# A nanobody on a DUF5348 domain

The surface this nanobody covers is made of short strands, the loops beside them and the very end of the target's chain, with hydrophobic and charged side chains lying close together. The target is a DUF5348 domain-containing protein from Bacillota, possibly one domain of a larger protein.

Target sequence: MHHVHQLVYCPSSKRWHAYEGENYCCPILAGDVICIRVQDRYFPARVERDTRWYLLIGDDKFVLHPKQKYDTILLF

Starting nanobody: EVQLVESGGGLVQTGDSLRLSCAASGSGSIIDNMAWFRQAPGKQRELVARVTIYGDTHYADFAKVRFTISRDTAKQTVYLQMSSLRPEDTAVYYCAVIAPFQTYWGQGTQVTVSS

Co-folded model of the target and the binder:
Amino acid sequence: MHHVHQLVYCPSSKRWHAYEGENYCCPILAGDVICIRVQDRYFPARVERDTRWYLLIGDDKFVLHPKQKYDTILLF
Amino acid sequence: EVQLVESGGGLVQTGDSLRLSCAASGSGSIIDNMAWFRQAPGKQRELVARVTIYGDTHYADFAKVRFTISRDTAKQTVYLQMSSLRPEDTAVYYCAVIAPFQTYWGQGTQVTVSS
Repeated sequence: MHHVHQLVYCPSSKRWHAYEGENYCCPILAGDVICIRVQDRYFPARVERDTRWYLLIGDDKFVLHPKQKYDTILLF
Repeated sequence: EVQLVESGGGLVQTGDSLRLSCAASGSGSIIDNMAWFRQAPGKQRELVARVTIYGDTHYADFAKVRFTISRDTAKQTVYLQMSSLRPEDTAVYYCAVIAPFQTYWGQGTQVTVSS
């Protein structure tokens, strides 16, 4: 059973973290595979960090913007 | 198809150490992130530890001090070193490969920790 989490950027750790409501769940690691919500659908994505955090969805790169929050389903 | 072969489980006493191993292989599948989960009787399966293809790791709170996940990329094998075992660690331990479209699971290996 997978629950929807929200990814929130933490400036002090320079890392994304997952929350369920206000409850902290876990950090997000470079290399993680998650499902990310785009509009009303979830797509599998690999979390990457180069100079910026981004997602690989298929062949497309989508930069994660630190002030945005994203809905996700964790696969771990 | 990814195949996972777990080993190292058994009956041990409180305070003992135990090392679990899981070898991954697959035709046409990319071996990606690997993890250990556990499931005690009457409880839901829970994450113990995970390691990404880049070697980054995350541990559940109960595992942070006593358990260590590691990976041998040449053998496509993941290990779980468990120390200071307690009866509450008694569970079936499952190896998993987490890939973009499917998670693959091993059969599980029983770990039983007696008083």

Every structure here is modelled, and every effect on binding is a computed judgement rather than a measurement. Numbering runs sequentially along each chain, not by an antibody scheme. All mutations are in the binder, and each variant is built on and compared with the incumbent, the best design so far.

## Variant 1

Q: How would P100→Q change the binder's predicted engagement with the target?

A: It strengthens engagement, and this variant becomes the incumbent. In CDR3, P100 rests on target V33, whereas glutamine finds no steady partner. Binder D32 now touches V33. Binder N33 moves its hydrogen bond from the target's G31 backbone to target D32 and meets target F76, which binder R50 leaves. Removing the rigid proline may let the loops settle differently.

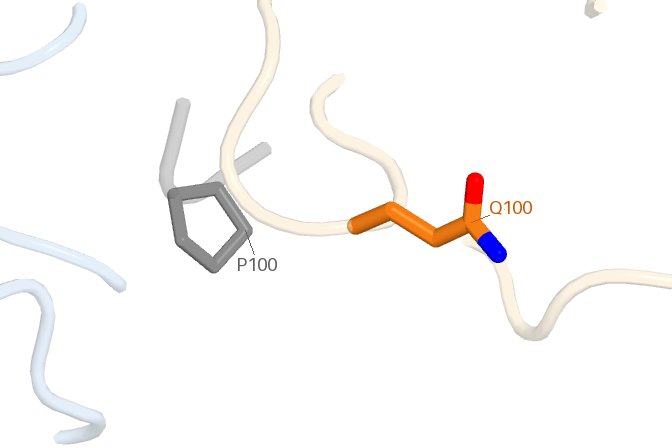
P100→Q, with the old binder laid onto the new pose and no target residue near enough to draw; close-ups show old side chains gray, new ones orange and target residues blue. Dashes in these pictures mark polar contacts in a single prediction; the text counts only contacts that most of the models share.

## Variant 2

Q: Gain, loss or no change in predicted binding from N33→H/T52→L/F101→G?

A: A large loss, and the model cannot place the binder with confidence. In the incumbent, N33 in CDR1 bonds to target D32, T52 in CDR2 fits against target L29 through D32, and F101 covers target V33 and P44. Crowding at the first two sites or losing the ring could each be responsible.

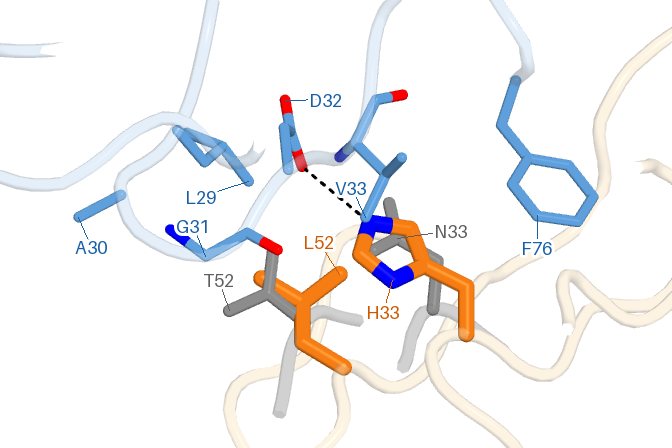
N33→H and T52→L beside target L29 through V33 and F76.

## Variant 3

Q: Up, down or flat: how does T57→N/F101→W affect modelled binding?

A: Flat, so the incumbent stays. Either residue at 57 only grazes target L29. Tryptophan keeps the phenylalanine's contacts with target V33 and P44 and adds A45. The patch seems to accept a larger ring without rewarding it.

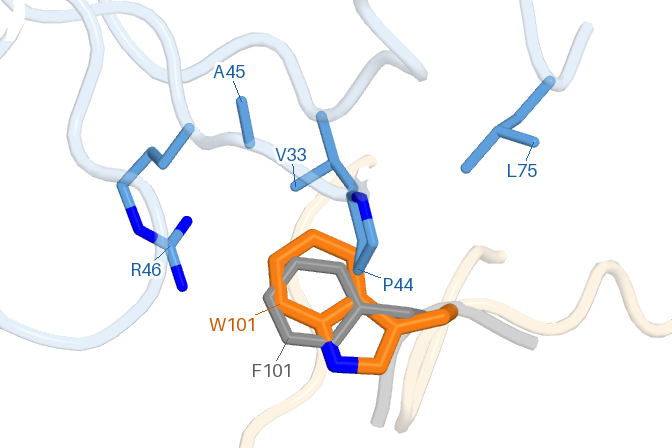
F101→W with target V33, P44, A45, R46 and L75.

## Variant 4

Q: Would D32→L/D56→N tighten or loosen the predicted grip?

A: Loosen it. Asparagine at 56 preserves the contact with target L29 and the hydrogen bond to the A30 backbone. Leucine at 32 still touches target V33 but cannot replace the salt bridge to target R46. That lost charge pair is the likelier cause, though binder A35 and A96 also leave target F76.

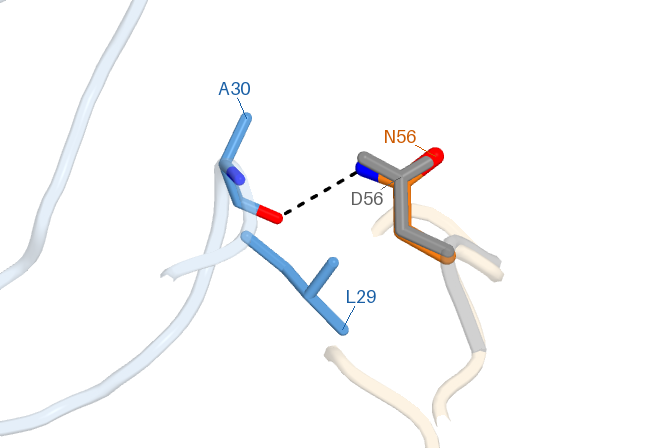
D56→N beside target L29 and A30.

## Variant 5

Q: What does D56→K/A99→V do to predicted affinity?

A: Raises it, and both mutations are carried forward. In CDR2, K56 still lies on target L29 but gives up the bond to A30. Position 99 has no lasting contact before or after. Elsewhere, binder N33 gains a hydrogen bond to the target's V33 backbone and F101 reaches target L75. The benefit may be indirect, and neither mutation can claim it alone.

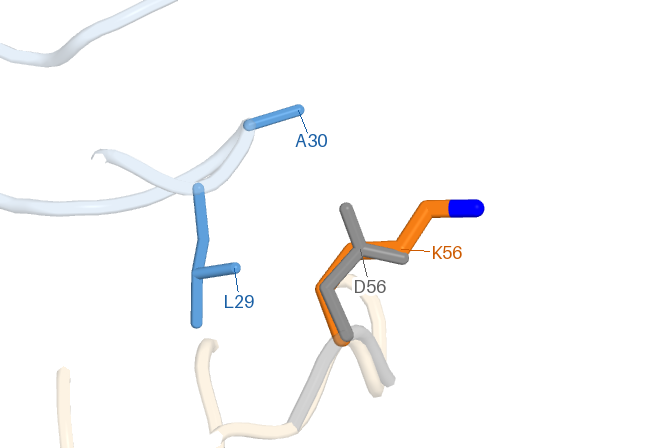
D56→K beside target L29 and A30.

## Variant 6

Q: How would G55→D/H58→F/T103→R change modelled engagement?

A: It leaves engagement about the same, and none is kept. Position 55 stays clear of the target. F58 in CDR2 lies on target C26 and P27, as histidine does. R103 in CDR3 repeats threonine's bond to the target's L75 backbone and its contact with F76.

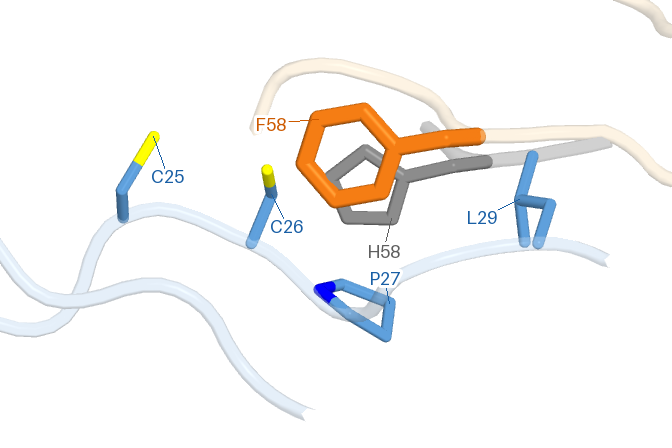
H58→F with target C25, C26, P27 and L29.

## Variant 7

Q: Gain, loss or no change in computed binding from H58→F alone?

A: No real change. Both rings cover target C26 and P27, suggesting that a flat face matters here more than histidine's polar nitrogens.

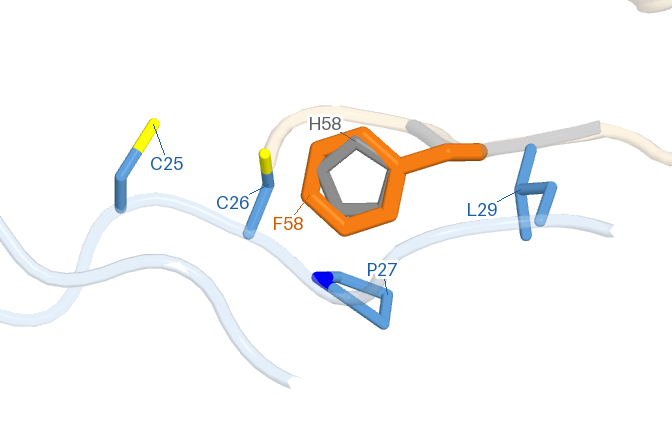
H58→F near target C25 through P27 and L29.

## Variant 8

Q: Up, down or flat: where does N33→G/H58→F/Q102→R take predicted binding?

A: Flat, and the incumbent stands. F58 keeps the same partners, and neither residue at 102 holds on to the target. Glycine at 33 drops the hydrogen bonds to target D32 and V33 and only brushes F76. Those bonds may be dispensable, unless the other mutations mask their loss.

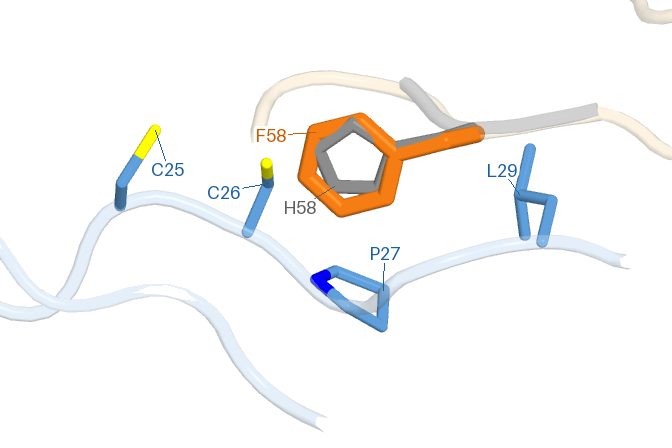
H58→F shown against target C25, C26, P27 and L29.

## Variant 9

Q: Would T103→R alone tighten or loosen the modelled grip?

A: Neither, likely. Arginine bonds to the target's L75 backbone and leans on F76, just as threonine does, so its extra length and charge bring no evident benefit.

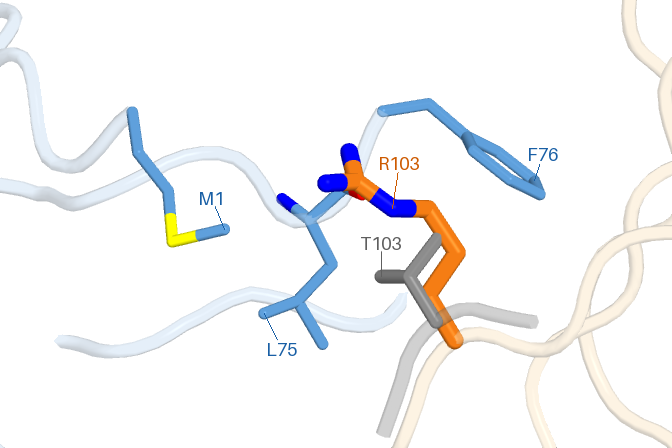
T103→R with target M1, L75 and F76.

## Variant 10

Q: What does H58→F/Q102→R/T103→R do to expected affinity?

A: Raises it, and all three enter the incumbent. F58 remains on target C26 and P27, and R102 has no steady partner. R103 now bonds to the backbone of both L75 and F76, the target's last residue, where a positive charge plausibly suits the chain end. Binder I53 meets target R46, while binder A35, F37 and A96 leave F76. Since F58 and R103 each make little difference alone and R102 is never isolated, the credit stays with the combination.

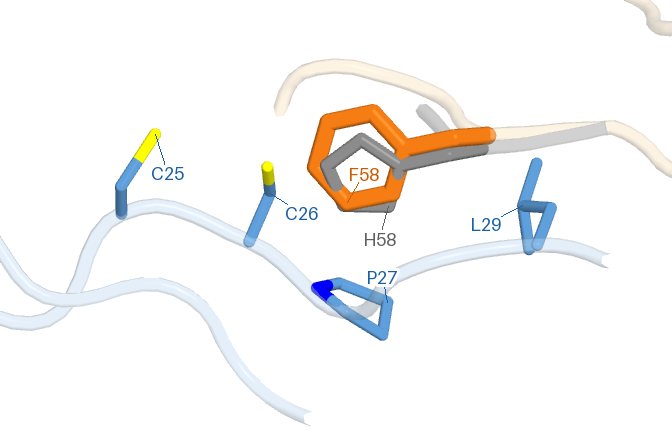
H58→F alongside target C25, C26, P27 and L29.

## Variant 11

Q: How would I53→L/F101→L change predicted engagement?

A: It weakens engagement greatly. Leucine at 53 still touches target R46. At 101, it keeps target V33 and P44 but loses A45 and L75. It may be too small to span this hydrophobic patch, although the altered branching at 53 could contribute.

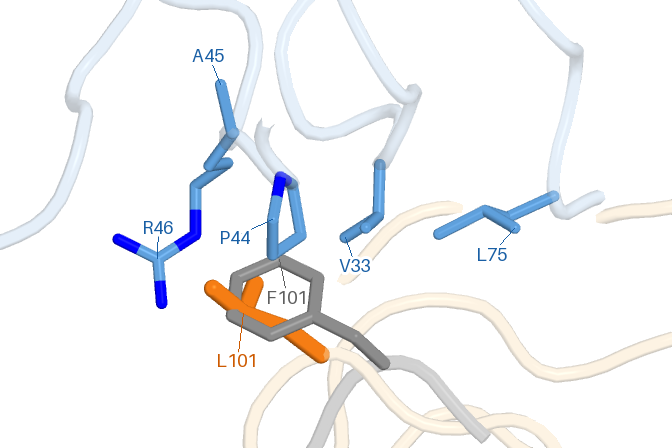
F101→L with target V33, P44, A45, R46 and L75.

## Variant 12

Q: Gain, loss or no change in modelled binding from T52→N?

A: Loss. Asparagine keeps the bond to the target's A30 backbone and adds one to target D32, but packs only against G31, where threonine fits along L29 through D32. Binder N33 also loses its hold on target D32, V33 and F76. Threonine's compact, branched shape appears to be worth more than the added bond.

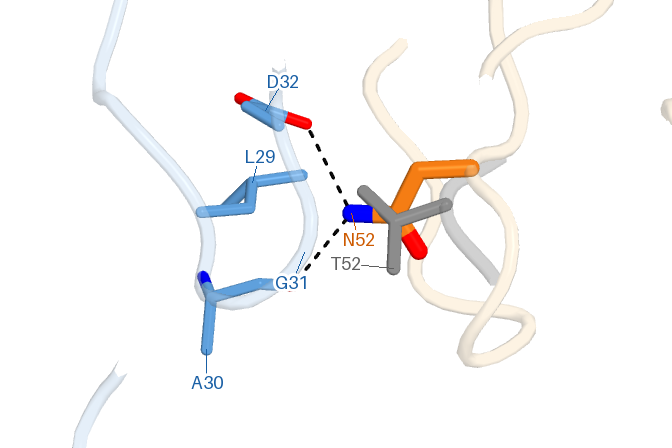
T52→N beside target L29, A30, G31 and D32.

## Variant 13

Q: Up, down or flat: how does F58→R affect computed binding?

A: Sharply down. Arginine still touches target C26 and P27 and even bonds to the C25 backbone. However, binder R50 leaves target L29, I53 leaves target R46, and N33 loses its bond to target V33, while framework contacts with F76 return. A flexible, charged chain probably seats the binder less well than a ring.

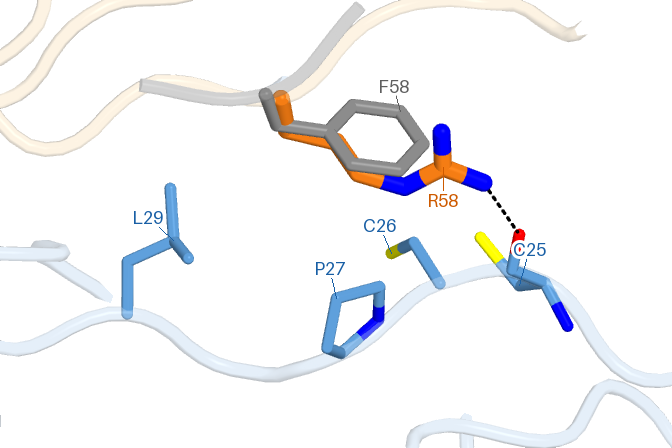
F58→R with target C25, C26, P27 and L29.

## Variant 14

Q: Would I30→M/Y54→H/F58→Y tighten or loosen the predicted grip?

A: Neither, likely, and the incumbent holds. Either residue at 30 just skims target R46. Histidine at 54 loses target G31 but keeps tyrosine's packing on A30 and E48 and its hydrogen bond to E48. Y58 covers target C26 and P27. Swapping one ring for another seems tolerated at both sites.

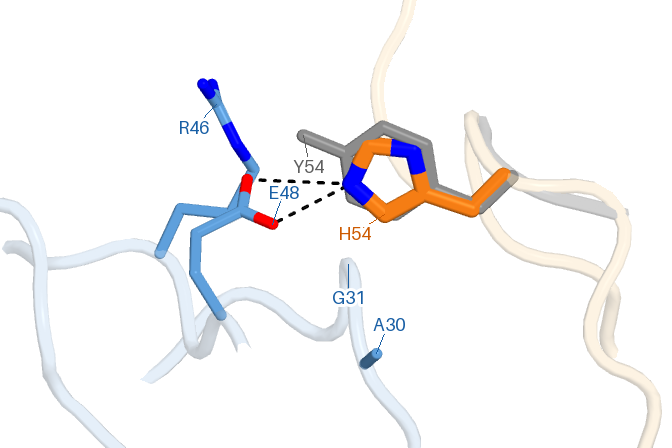
Y54→H with target A30, G31, R46 and E48.

## Variant 15

Q: What does D32→T/F101→L do to predicted affinity?

A: Lowers it steeply. Threonine forfeits the salt bridge to target R46 and hardly reaches V33, and binder I53 also leaves R46. L101 again misses target A45 and L75. Both variants containing L101 fall far, which casts suspicion on it without isolating it.

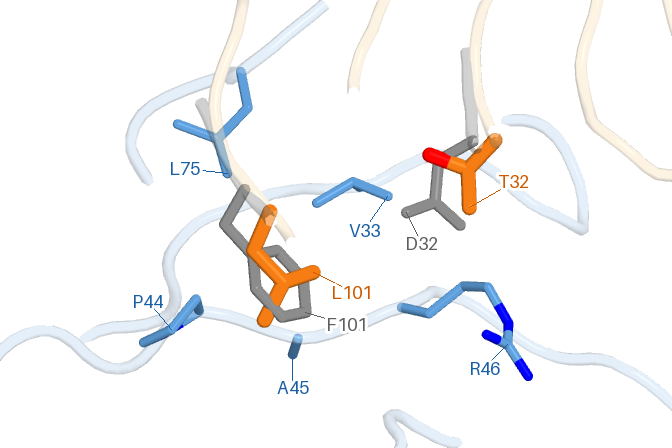
F101→L and D32→T with target V33, P44, A45, R46 and L75.

## Variant 16

Q: How would I98→N/R103→A change modelled engagement?

A: It weakens engagement. In CDR3, asparagine keeps isoleucine's contacts with target V33 and F76 but loses L75, placing a polar group among hydrophobic ones. Alanine touches target F76 but loses both of arginine's backbone bonds. Either could loosen the hold on the target's tail.

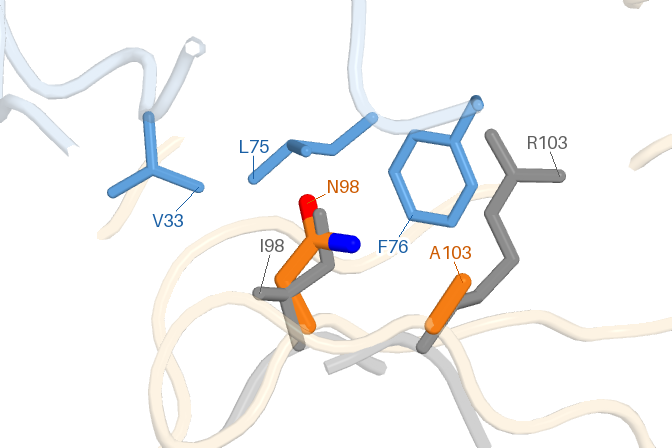
I98→N and R103→A with target V33, L75 and F76.

## What this target wants

The best design is variant 10, which carries D56→K/H58→F/A99→V/P100→Q/Q102→R/T103→R. Its predicted binding is far better than the starting nanobody's, and its interface is modelled with confidence.

Final sequence: EVQLVESGGGLVQTGDSLRLSCAASGSGSIIDNMAWFRQAPGKQRELVARVTIYGKTFYADFAKVRFTISRDTAKQTVYLQMSSLRPEDTAVYYCAVIVQFRRYWGQGTQVTVSS

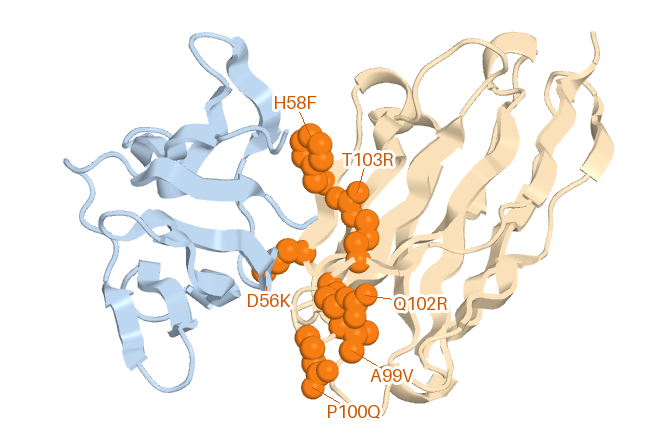
The final complex, with the target pale blue, the binder pale orange and side chains that differ from the start as orange spheres.

The predictions favor hydrophobic cover for the target's V33, P44, A45, L75 and F76, supplied by an aromatic residue at binder 101 and isoleucine at 98. They also favor a ring at 58 over target C26 and P27, and compact threonine at 52 against the stretch from target L29 to D32.

Around these, the favored design pairs charges: binder D32 with target R46, and binder R50, never mutated here, with target D32. A hydrogen-bonding ring at 54 meets target E48, and R103 holds the backbone of the target's tail. Glutamine is preferred to proline at 100, while K56, V99 and R102 have support only in combination.

The clearest things to avoid are asparagine at 52 and arginine at 58, each of which adds a hydrogen bond yet lowers predicted binding. Shrinking 101, removing the acid at 32, and making 98 polar while trimming 103 also look unfavorable, though that evidence comes from combined mutations.